# Fitting an antibody Fv to an ArsR-type helix-turn-helix protein

The starting design was an antibody Fv set against an HTH ArsR-type domain-containing protein from the Parcubacteria group. Every structure and change in binding described here was computed, and none was measured.

Target sequence, possibly a single domain: MLTKKQAEIIKNDVSKGSVQLAVMLNALSDTGRLKIFRLLTKYEDLCVTDLANVLEVSVPAASQGLRIMELSGLVKKERRGQMICYVVARDMPLVRALQRIVTGVHVTAKDSR

Starting Fv: VH: QVQLVQSGAEVKKPGSSVKVSCKASGYTFSDLRVHWVRQAPGQGLEWMGWILPGFGLTQYNEKFKGRVTITADKSTSTAYMELSSLRSEDTAVYYCARQKGRLDYWGQGTTVTVSS VL: DIQMTQSPSSLSASVGDRVTITCKASQNINEYLAWYQQKPGKAPKSLISSANILQSGVPSRFSGSGSGTDFTLTISSLQPEDFATYFCQQKYDYPLTFGQGTKVEIK

Predicted complex (target, then binder):
């Protein structure tokens, strides 16, 4: 039987990272934001105006999507003169894992057997 | 091994146009920006613009706006820079360079001479 | 436009000397600075990115430092193959701009 202290320790351990992951997954649950995250994973130096151009959306729409992803911890804002650019938060293992999911892992010839 | 091979030297008259090619090999051409940088005799380096070939997305130095056009042909892995309304001050060596973080691989340069 | 000013414009040095080249930006560019080496008749070669990150295959005698507006390239012990012109480049804002160059000559 768990003591009150033991239950609290287990509850805290299960909750660690679950909130962060849920927030990140919710941020990627939109098709537009998912496309932005995939583009930022593959291409360097894409700024808000570049993303708006590539995705054929308004600059405000691209900016709003990027801000949602920033608040979730998926991306970081980088101010470069007049441009506002974003990079994937690659320093976080959870973010790197999500990058692999959204870009797909290529099946090797060995694995296809 | 990454390689950028440029077209040969050109001698042009004022008011004409030049189109320099840059054939890339050894990497996925569509994935990385190609920059154009020129160097007048005895001078420093001057950035002209770039293209991201996968989308045809470009950025230009406003100094050259209206005179420079940067294009890419993904089927031949070749970037192009066309400079119109040539003047004597456009005499320079023109380089293409791949961006991966910084400009890590450069073409051999193409000398363009503009003279009457 | 962000102006990049290199000092000195040229210098003479002997093999084994410690060489220091500075690059000053007209405004804050954070760490968005690269260094290139160019030998006569050749294309530039990348040495350093992000102010202090040495490129693969570049000898460890090259180092970069600085952030904001003031940046330094150092060659700790000059070698015969290091006589060249060195350029800094900012990648912070458009148009991308280069310093005017620093020529390192044999004394």
């Amino acid at each position: 039987m768990l003591t009150k202290k033991q239950a609290e320790i287990i509850k805290n351990d299960v909750s660690k990272g679950s909130v962060q992951l849920a927030v990140m997954l919710n941020a990627l649950s939109d098709t537009g934001r998912l496309k932005i995250f995939r583009l930022l994973t593959k291409y360097e130096d894409l700024c808000v105006t570049d993303l708006a151009n590539v995705l054929e959306v308004s600059v405000p729409a691209a900016s709003q999507g990027l801000r949602i992803m920033e608040l979730s911890g998926l991306v970081k804002k980088e101010r470069r003169g007049q441009m506002i650019c974003y990079v994937v938060a690659r320093d976080m293992p959870l973010v790197r894992a999500l990058q692999r999911i959204v870009t797909g892992v290529h099946v090797t010839a060995k694995d296809s057997r | 091994q990454v390689q950028l091979v440029q077209s040969g030297a050109e001698v042009k008259k004022p008011g004409s146009s030049v189109k320099v090619s840059c054939k890339a090999s050894g990497y996925t051409f569509s994935d990385l920006r190609v920059h154009w940088v020129r160097q007048a005799p005895g001078q420093g380096l001057e950035w002209m613009g770039w293209i991201l070939p996968g989308f045809g997305l470009t950025q230009y130095n406003e100094k050259f706006k209206g005179r420079v056009t940067i294009t890419a042909d993904k089927s031949t892995s070749t970037a192009y820079m066309e400079l119109s309304s040539l003047r004597s001050e456009d005499t320079a060596v023109y380089y293409c360079a791949r961006q991966k973080g910084r400009l890590d691989y450069w073409g051999q340069g193409t000398t363009v001479t503009v003279s009457s | 436009d962000i102006q990049m000013t290199q000092s000195p414009s040229s210098l003479s040095a002997s093999v084994g000397d410690r060489v220091t080249i500075t690059c000053k930006a007209s405004q804050n560019i954070n760490e968005y600075l690269a260094w290139y080496q160019q030998k006569p008749g050749k294309a530039p070669k990348s040495l350093i990115s992000s102010a202090n990150i040495l490129q693969s295959g570049v000898p460890s005698r090259f180092s970069g430092s600085g952030s904001g507006t003031d940046f330094t390239l150092t060659i700790s012990s000059l070698q015969p193959e290091d006589f060249a012109t060195y350029f800094c480049q900012q990648k912070y804002d458009y148009p991308l701009t280069f310093g005017q160059g620093t020529k390192v000559e044999i004394k």

Numbering runs sequentially along each chain. Binder residues are marked VH or VL, and unmarked residues belong to the target.

VH covered two helices and the loop between them. In CDR-H2, VH Leu52, Phe55 and Leu57 lay across Leu39, Tyr43, Asp50, Asn53 and Val54. VH Asp31 formed a salt bridge with Lys42, while VH Arg33, Gln99 and Gly101 hydrogen-bonded to the acidic Glu44–Asp45 stretch of the loop. VL held a strand and turn running from Glu78 to Gln82, through VL Tyr32, Lys91, Tyr92 and Asp93. This design served as the first lead.

## Design 1: VL D93S

In CDR-L3, VL Asp93 rested against Gly81 and hydrogen-bonded to the backbone of Gln82. With serine there, predicted affinity was much lower, and the complex could not be placed reliably. A carboxylate accepts backbone hydrogen bonds well, and the shorter, neutral serine probably could not hold the turn in the same way.

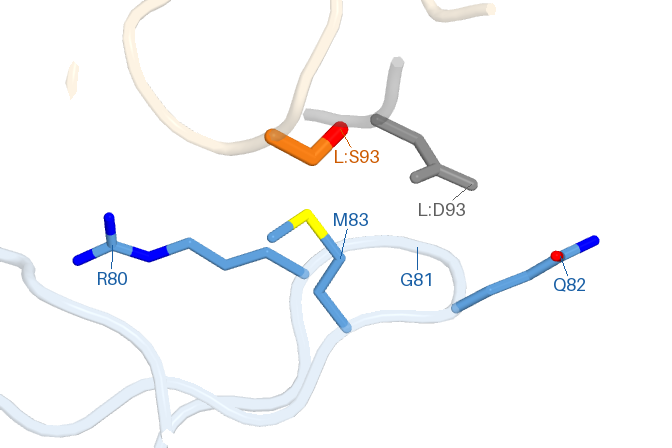
VL D93S beside Arg80, Gly81, Gln82 and Met83, with the old side chain gray, the new one orange and target residues blue. Each close-up shows one of several predicted models, with close polar atoms joined by dashes; the text follows the consensus of the predictions, so the two can differ.

## Design 2: VH G101S, VL Y32F and VL Y92R

VH Gly101, in CDR-H3, bonded through its backbone to Glu44. VL Tyr32, in CDR-L1, hydrogen-bonded to Glu78 and leaned on Arg80. VL Tyr92, in CDR-L3, lay along Arg79, Arg80 and Gly81, bonding to the backbone of Arg79 and Gly81.

Predicted affinity fell steeply, and no dependable binding mode emerged. Serine may have crowded the CDR-H3 backbone, phenylalanine lacked a hydroxyl for Glu78, and arginine brought positive charge toward two target arginines. Their effects could not be separated.

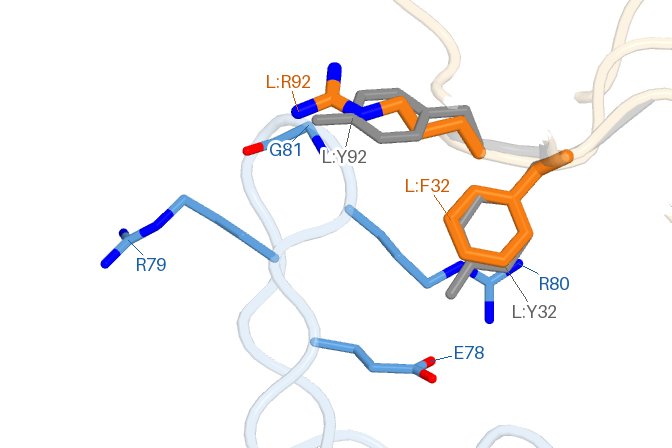
VL Y92R and Y32F laid onto the earlier design's pose, with Glu78, Arg79, Arg80 and Gly81.

## Design 3: VL Y92Q

Glutamine replaced the VL Tyr92 ring that covered Arg79 to Gly81. The result was a far lower predicted affinity and an uncertain pose. Glutamine can make hydrogen bonds, but it probably offered too little flat surface to this stretch.

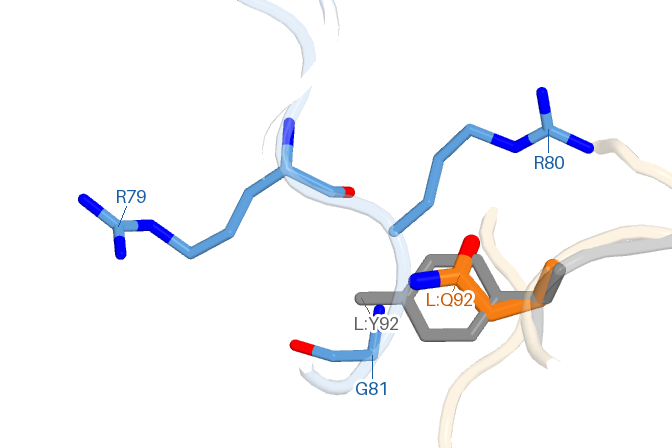
VL Y92Q laid onto the earlier design's pose, with Arg79, Arg80 and Gly81.

## Design 4: VL Y92E

The same tyrosine, lying against Arg79, Arg80 and Gly81, became glutamate. Predicted affinity was again much lower, with no trustworthy pose. Even a charge complementary to the arginines did not substitute, suggesting that the ring's shape mattered more.

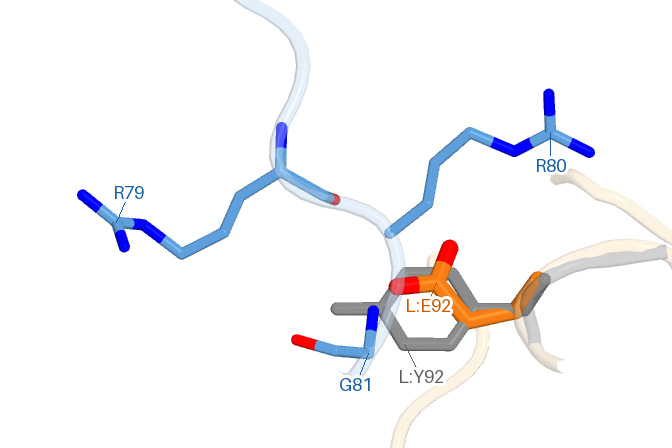
VL Y92E laid onto the earlier design's pose, with Arg79, Arg80 and Gly81.

## Design 5: VL Y32G

This swap removed the VL Tyr32 side chain, which bonded to Glu78 and packed against Arg80. Predicted affinity dropped sharply, and the Fv found no well-defined position. Glycine presumably left Arg80 unsupported and may also have loosened CDR-L1.

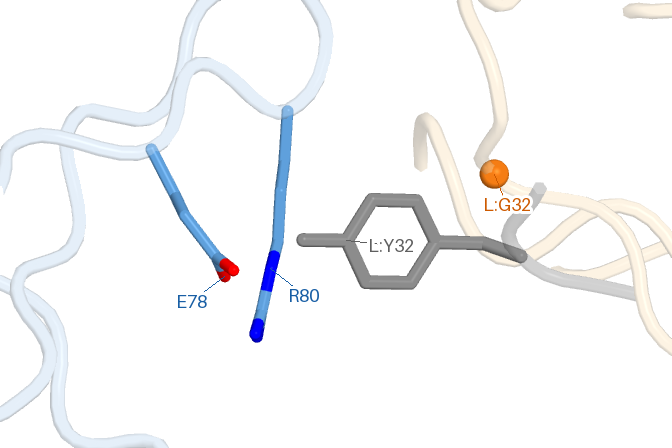
VL Y32G with Glu78 and Arg80.

## Design 6: VH R33K

VH Arg33, in CDR-H1, lay against Asp45 and hydrogen-bonded to the backbone of both Glu44 and Asp45. Lysine gave a higher predicted affinity, and this design became the current lead.

VH Lys33 kept the backbone bond to Asp45, gave up the one to Glu44, and formed a salt bridge with the Asp45 side chain. Its compact ammonium group apparently met that carboxylate better than the broad guanidinium had.

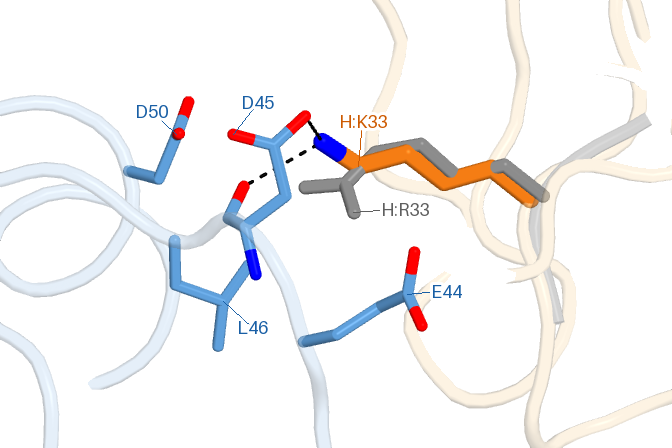
VH R33K with Glu44, Asp45, Leu46 and Asp50.

## Design 7: VH F55L

VH Phe55 sat on the hydrophobic patch formed by Leu39, Tyr43 and Val54. Predicted affinity rose with leucine, so the swap joined VH R33K in the current lead.

VH Leu55 touched the same residues, so the contacts alone did not explain the gain. A smaller, more adaptable side chain may simply have settled into the patch more comfortably.

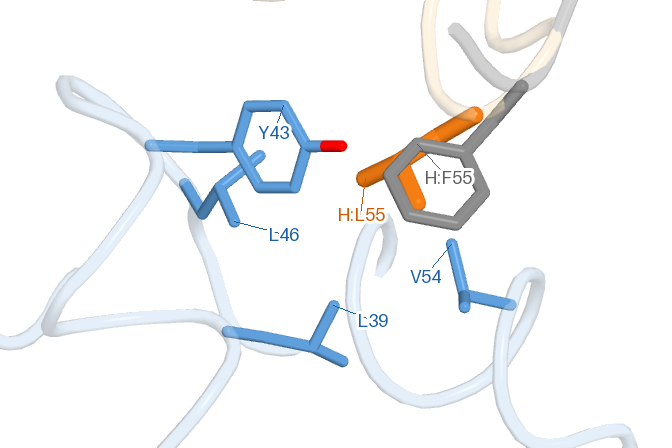
VH F55L with Leu39, Tyr43, Leu46 and Val54.

## Design 8: VH G54A, VL Y92W and VL D93S

VH Gly54, in CDR-H2, only grazed Tyr43. In the current lead, VL Tyr92 lay on Arg80 and Gly81 and bonded to the Gly81 backbone, while VL Asp93 touched Gly81 and bonded to the Gln82 backbone. Together the swaps lowered predicted affinity.

VH Ala54 now rested on Tyr43, and VL Trp92 spread over Arg79 to Gly81, though without the hydrogen bond. VL Ser93 lost its hold on the turn and merely brushed Arg80 and Met83. Given design 1, serine was a plausible culprit, but this design did not isolate it.

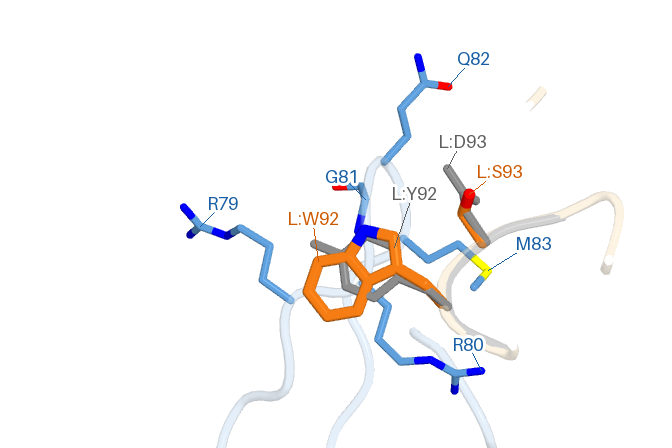
VL Y92W and D93S with Arg79, Arg80, Gly81, Gln82 and Met83.

## Design 9: VH S30W, VH K100H and VL N30Y

All of these positions were peripheral: VH Ser30 hardly reached Tyr43, VH Lys100 skimmed Glu44, and VL Asn30 just met Arg79. Predicted affinity came out below that of the current lead.

The new VH side chains stayed marginal. VL Tyr30 packed against Arg79, VL Tyr32 gained a bond to the Arg79 backbone, and VL Tyr92 added packing on Arg79 and a main-chain bond with Gly81. These gains did not account for the decline, although losing a positive charge near Glu44 might have contributed.

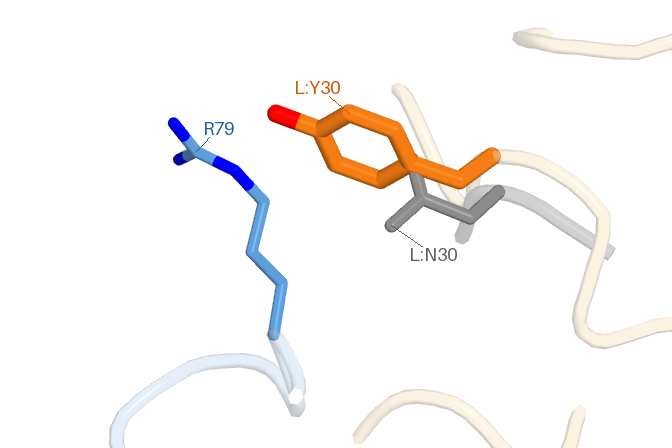
VL N30Y with Arg79.

## Design 10: VL D93S

Serine again replaced VL Asp93, with its Gly81 contact and Gln82 backbone bond, this time as the only swap on a lead carrying VH Lys33 and Leu55. Predicted affinity was lower, though less drastically than in design 1.

The complex retained a pose, in which VL Ser93 made only glancing contact with Arg80 and Met83. This supported the idea that aspartate secured the turn, and showed that serine could have explained the decline in design 8.

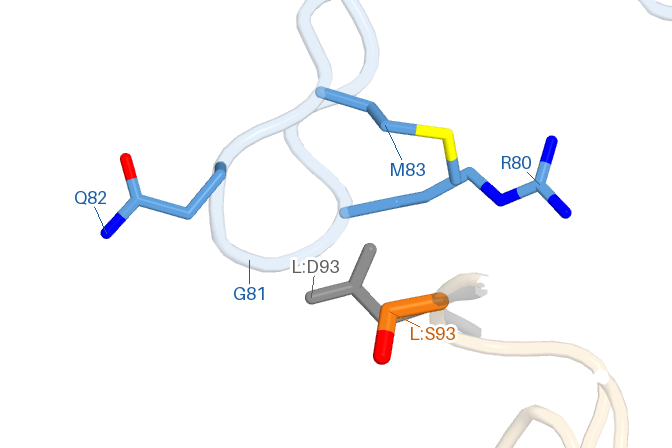
VL D93S with Arg80, Gly81, Gln82 and Met83.

## Design 11: VH G54W, L55F and L57M

These swaps all fell in CDR-H2, where VH Gly54 grazed Tyr43, VH Leu55 covered Leu39, Tyr43 and Val54, and VH Leu57 lay on Asp50, Asn53 and Val54. A large loss of predicted affinity followed, and the pose became unreliable.

Restoring phenylalanine undid an earlier gain, and tryptophan in place of glycine may have distorted the loop. The part played by methionine remained unknown.

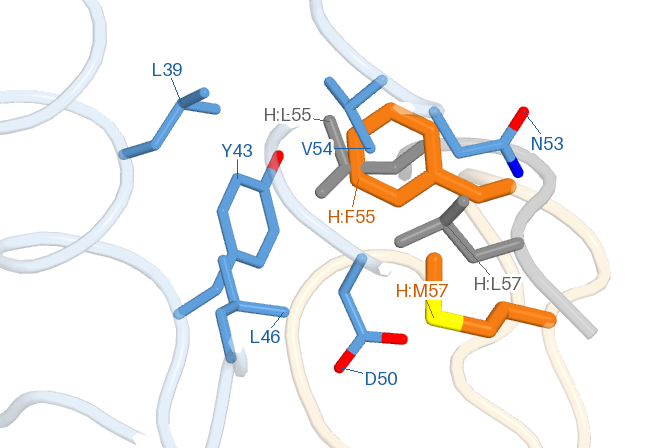
VH L55F and L57M with Leu39, Tyr43, Leu46, Asp50, Asn53 and Val54.

## Design 12: VL Y32R, Y92W and L96Y

VL Tyr32 bonded to Glu78 and leaned on Arg80, and VL Tyr92 lay on Arg80 and Gly81 with a bond to the Gly81 backbone. VL Leu96, in CDR-L3, had no consistent target contact. Predicted affinity was higher, and all three swaps passed into the current lead.

VL Tyr96 hydrogen-bonded to Arg80, while the backbone bond from VL Lys91 to that residue disappeared. VL Trp92 covered Arg79 to Gly81 and made a main-chain bond with Gly81. VL Arg32 packed against Arg80 despite their like charges, but had no bond to Glu78. The broader ring and the new hydroxyl plausibly outweighed these costs, though no single swap could be credited.

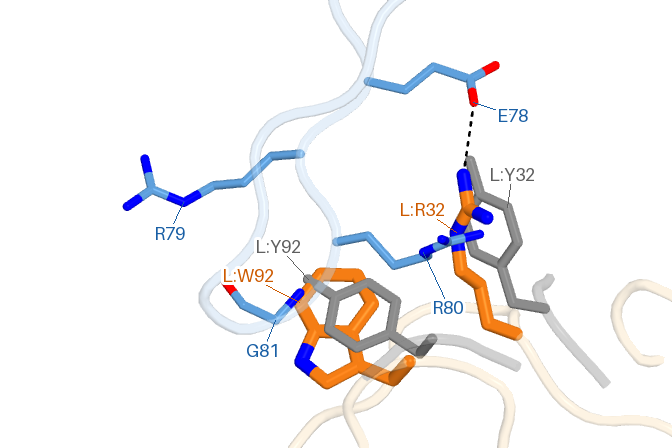
VL Y92W and Y32R with Glu78, Arg79, Arg80 and Gly81.

## Design 13: VL Y96K

Lysine replaced VL Tyr96, the new hydrogen-bond partner of Arg80. Predicted affinity went down. VL Lys96 made no lasting contact with the target. An ammonium group cannot accept a hydrogen bond from arginine and would tend to repel it, which likely made tyrosine the better fit.

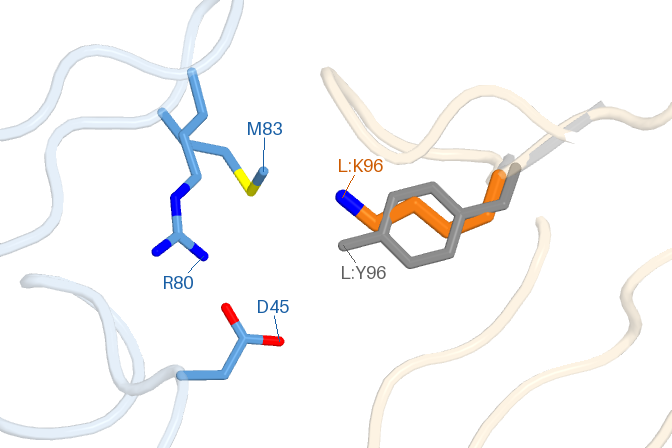
VL Y96K with Asp45, Arg80 and Met83.

## Design 14: VH G54Y

VH Gly54, at the fringe of Tyr43, became tyrosine. This single swap left predicted affinity far below that of the current lead.

The ring still scarcely reached Tyr43, but contacts shifted elsewhere. VH Lys33 lost its salt bridge with Asp45 and gained a bond to the Glu44 backbone, while VL Arg32 paired with Asp45. VL Trp92 gave up packing on Gly81 and picked up Glu78. Glycine may have allowed a CDR-H2 shape that seated the whole Fv, which would also fit the declines in the mixed designs containing alanine or tryptophan here.

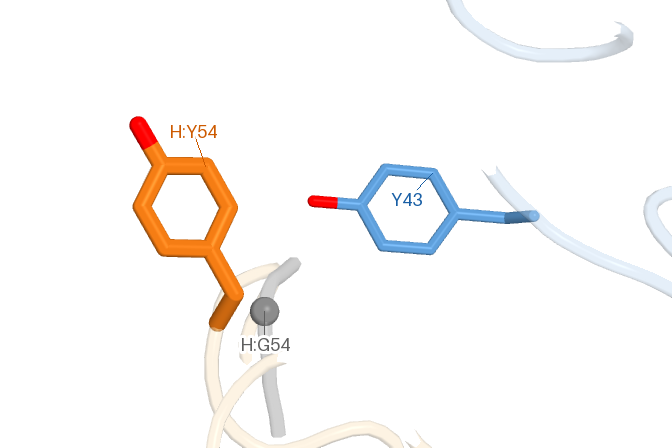
VH G54Y with Tyr43.

## Design 15: VH G101I

Isoleucine took the place of VH Gly101, whose backbone bonded to Glu44. Predicted affinity was much lower. VH Ile101 lost that bond and made no stable contact in return. A branched side chain probably kept the CDR-H3 backbone from approaching the acidic loop, and serine may have posed a similar problem in design 2.

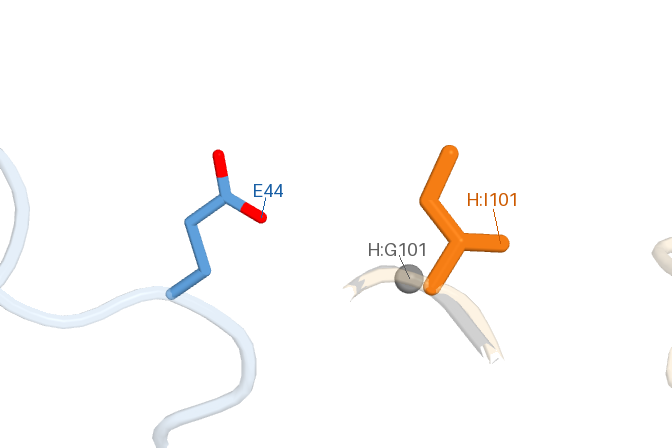
VH G101I with Glu44.

## Design 16: VL R32V

VL Arg32, packed against the like-charged Arg80, became valine. Predicted affinity was essentially unchanged, and the current lead kept arginine.

VL Val32 still packed against Arg80, and the VL Lys91 backbone bond to Arg80 returned. In this background the position seemed to need some bulk against Arg80 rather than a particular charge.

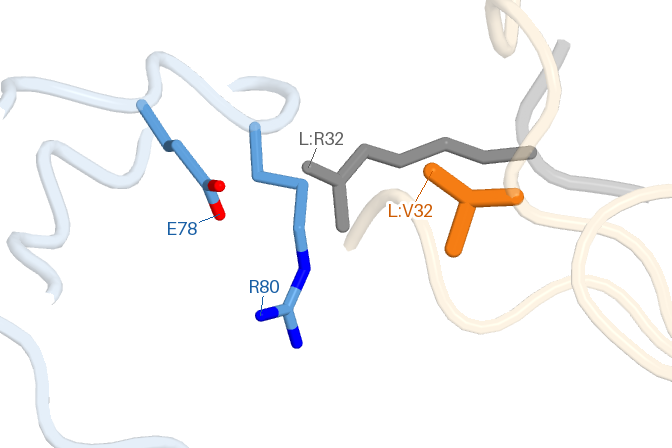
VL R32V with Glu78 and Arg80.

## Design 17: VH L55V

In the current lead, VH Leu55 contacted Leu46 as well as Leu39, Tyr43 and Val54. Shortening it to valine lowered predicted affinity.

VH Val55 kept Tyr43 and Val54 but no longer reached either leucine. Taken with design 7, this suggested a size optimum, with valine too short and phenylalanine somewhat too bulky.

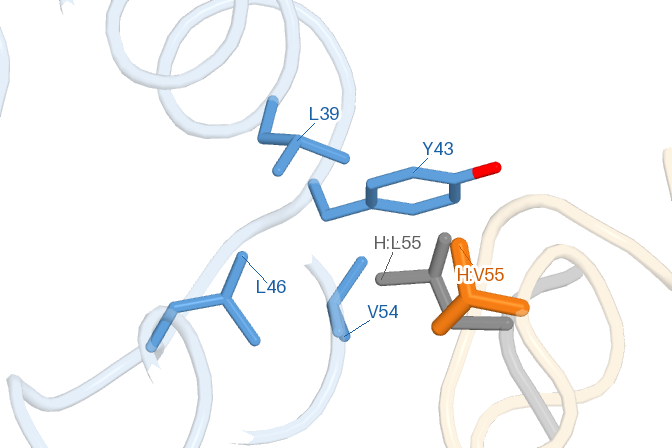
VH L55V with Leu39, Tyr43, Leu46 and Val54.

## Design 18: VH K100R, VL R32S and VL Y94F

VH Lys100 skimmed Glu44, VL Arg32 lay against Arg80, and VL Tyr94, in CDR-L3, rested on Met83. The combination had a lower predicted affinity than the current lead.

VH Arg100 remained marginal, and VL Phe94 kept the Met83 contact. VL Ser32 no longer engaged the target, although the VL Lys91 backbone bond to Arg80 reappeared. Lost packing on Arg80 would agree with the glycine and valine results, but the other swaps could also have contributed.

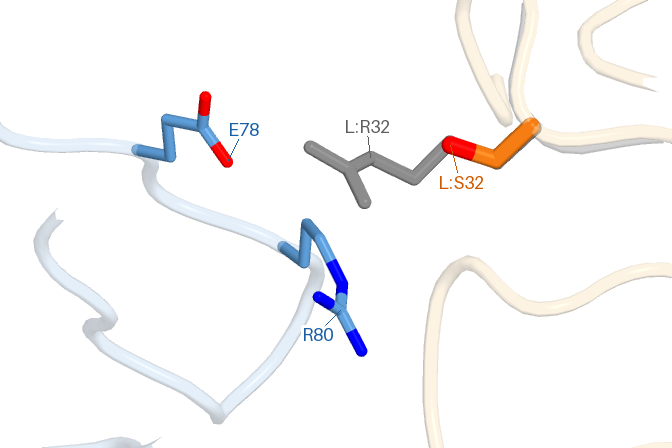
VL R32S with Glu78 and Arg80.

## The final design

The best overall was design 12, carrying VH R33K and F55L together with VL Y32R, Y92W and L96Y. Its predicted affinity was much higher than that of the starting design, and its interface was modelled with confidence.

Final Fv: VH: QVQLVQSGAEVKKPGSSVKVSCKASGYTFSDLKVHWVRQAPGQGLEWMGWILPGLGLTQYNEKFKGRVTITADKSTSTAYMELSSLRSEDTAVYYCARQKGRLDYWGQGTTVTVSS VL: DIQMTQSPSSLSASVGDRVTITCKASQNINERLAWYQQKPGKAPKSLISSANILQSGVPSRFSGSGSGTDFTLTISSLQPEDFATYFCQQKWDYPYTFGQGTKVEIK

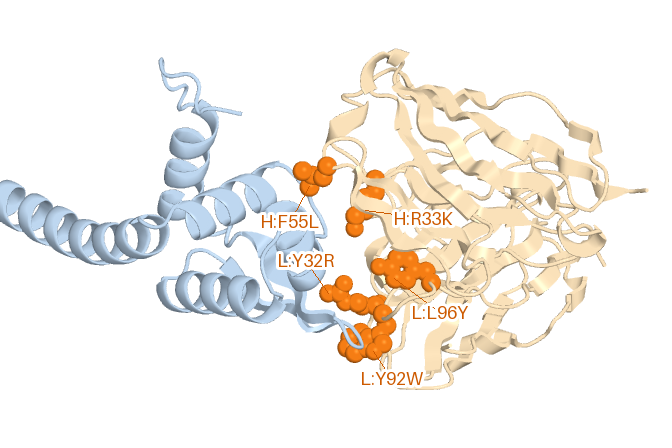
The whole final complex, with the target pale blue, the binder pale orange and side chains that differ from the start as orange spheres.

## What this target wants from a binder

On the VH side, the predictions favored leucine at VH 55, filling the patch of Leu39, Tyr43, Leu46 and Val54, and lysine at VH 33, paired with Asp45. They also favored glycine at VH 54 and VH 101, where bulky replacements were very costly. VH Asp31 against Lys42, VH Leu52 and Leu57 beside the hydrophobic patch, and VH Gln99 against Asp45 completed this side, though none was tested alone.

On the VL side, they favored a broad aromatic ring at VL 92 over Arg79 to Gly81, aspartate at VL 93 for the Gln82 backbone, and tyrosine at VL 96 to bond with Arg80. VL 32 appeared to need enough side chain to pack against Arg80, with arginine and valine serving about equally in the final background. An aromatic ring at VL 94 covered Met83.

The predictions argued against flexible polar or charged residues at VL 92, serine at VL 93, lysine at VL 96 and glycine at VL 32. Extra contacts at the rim did not guarantee higher predicted affinity, and the favored designs held the acidic loop, the hydrophobic patch and the Arg80 turn all at once.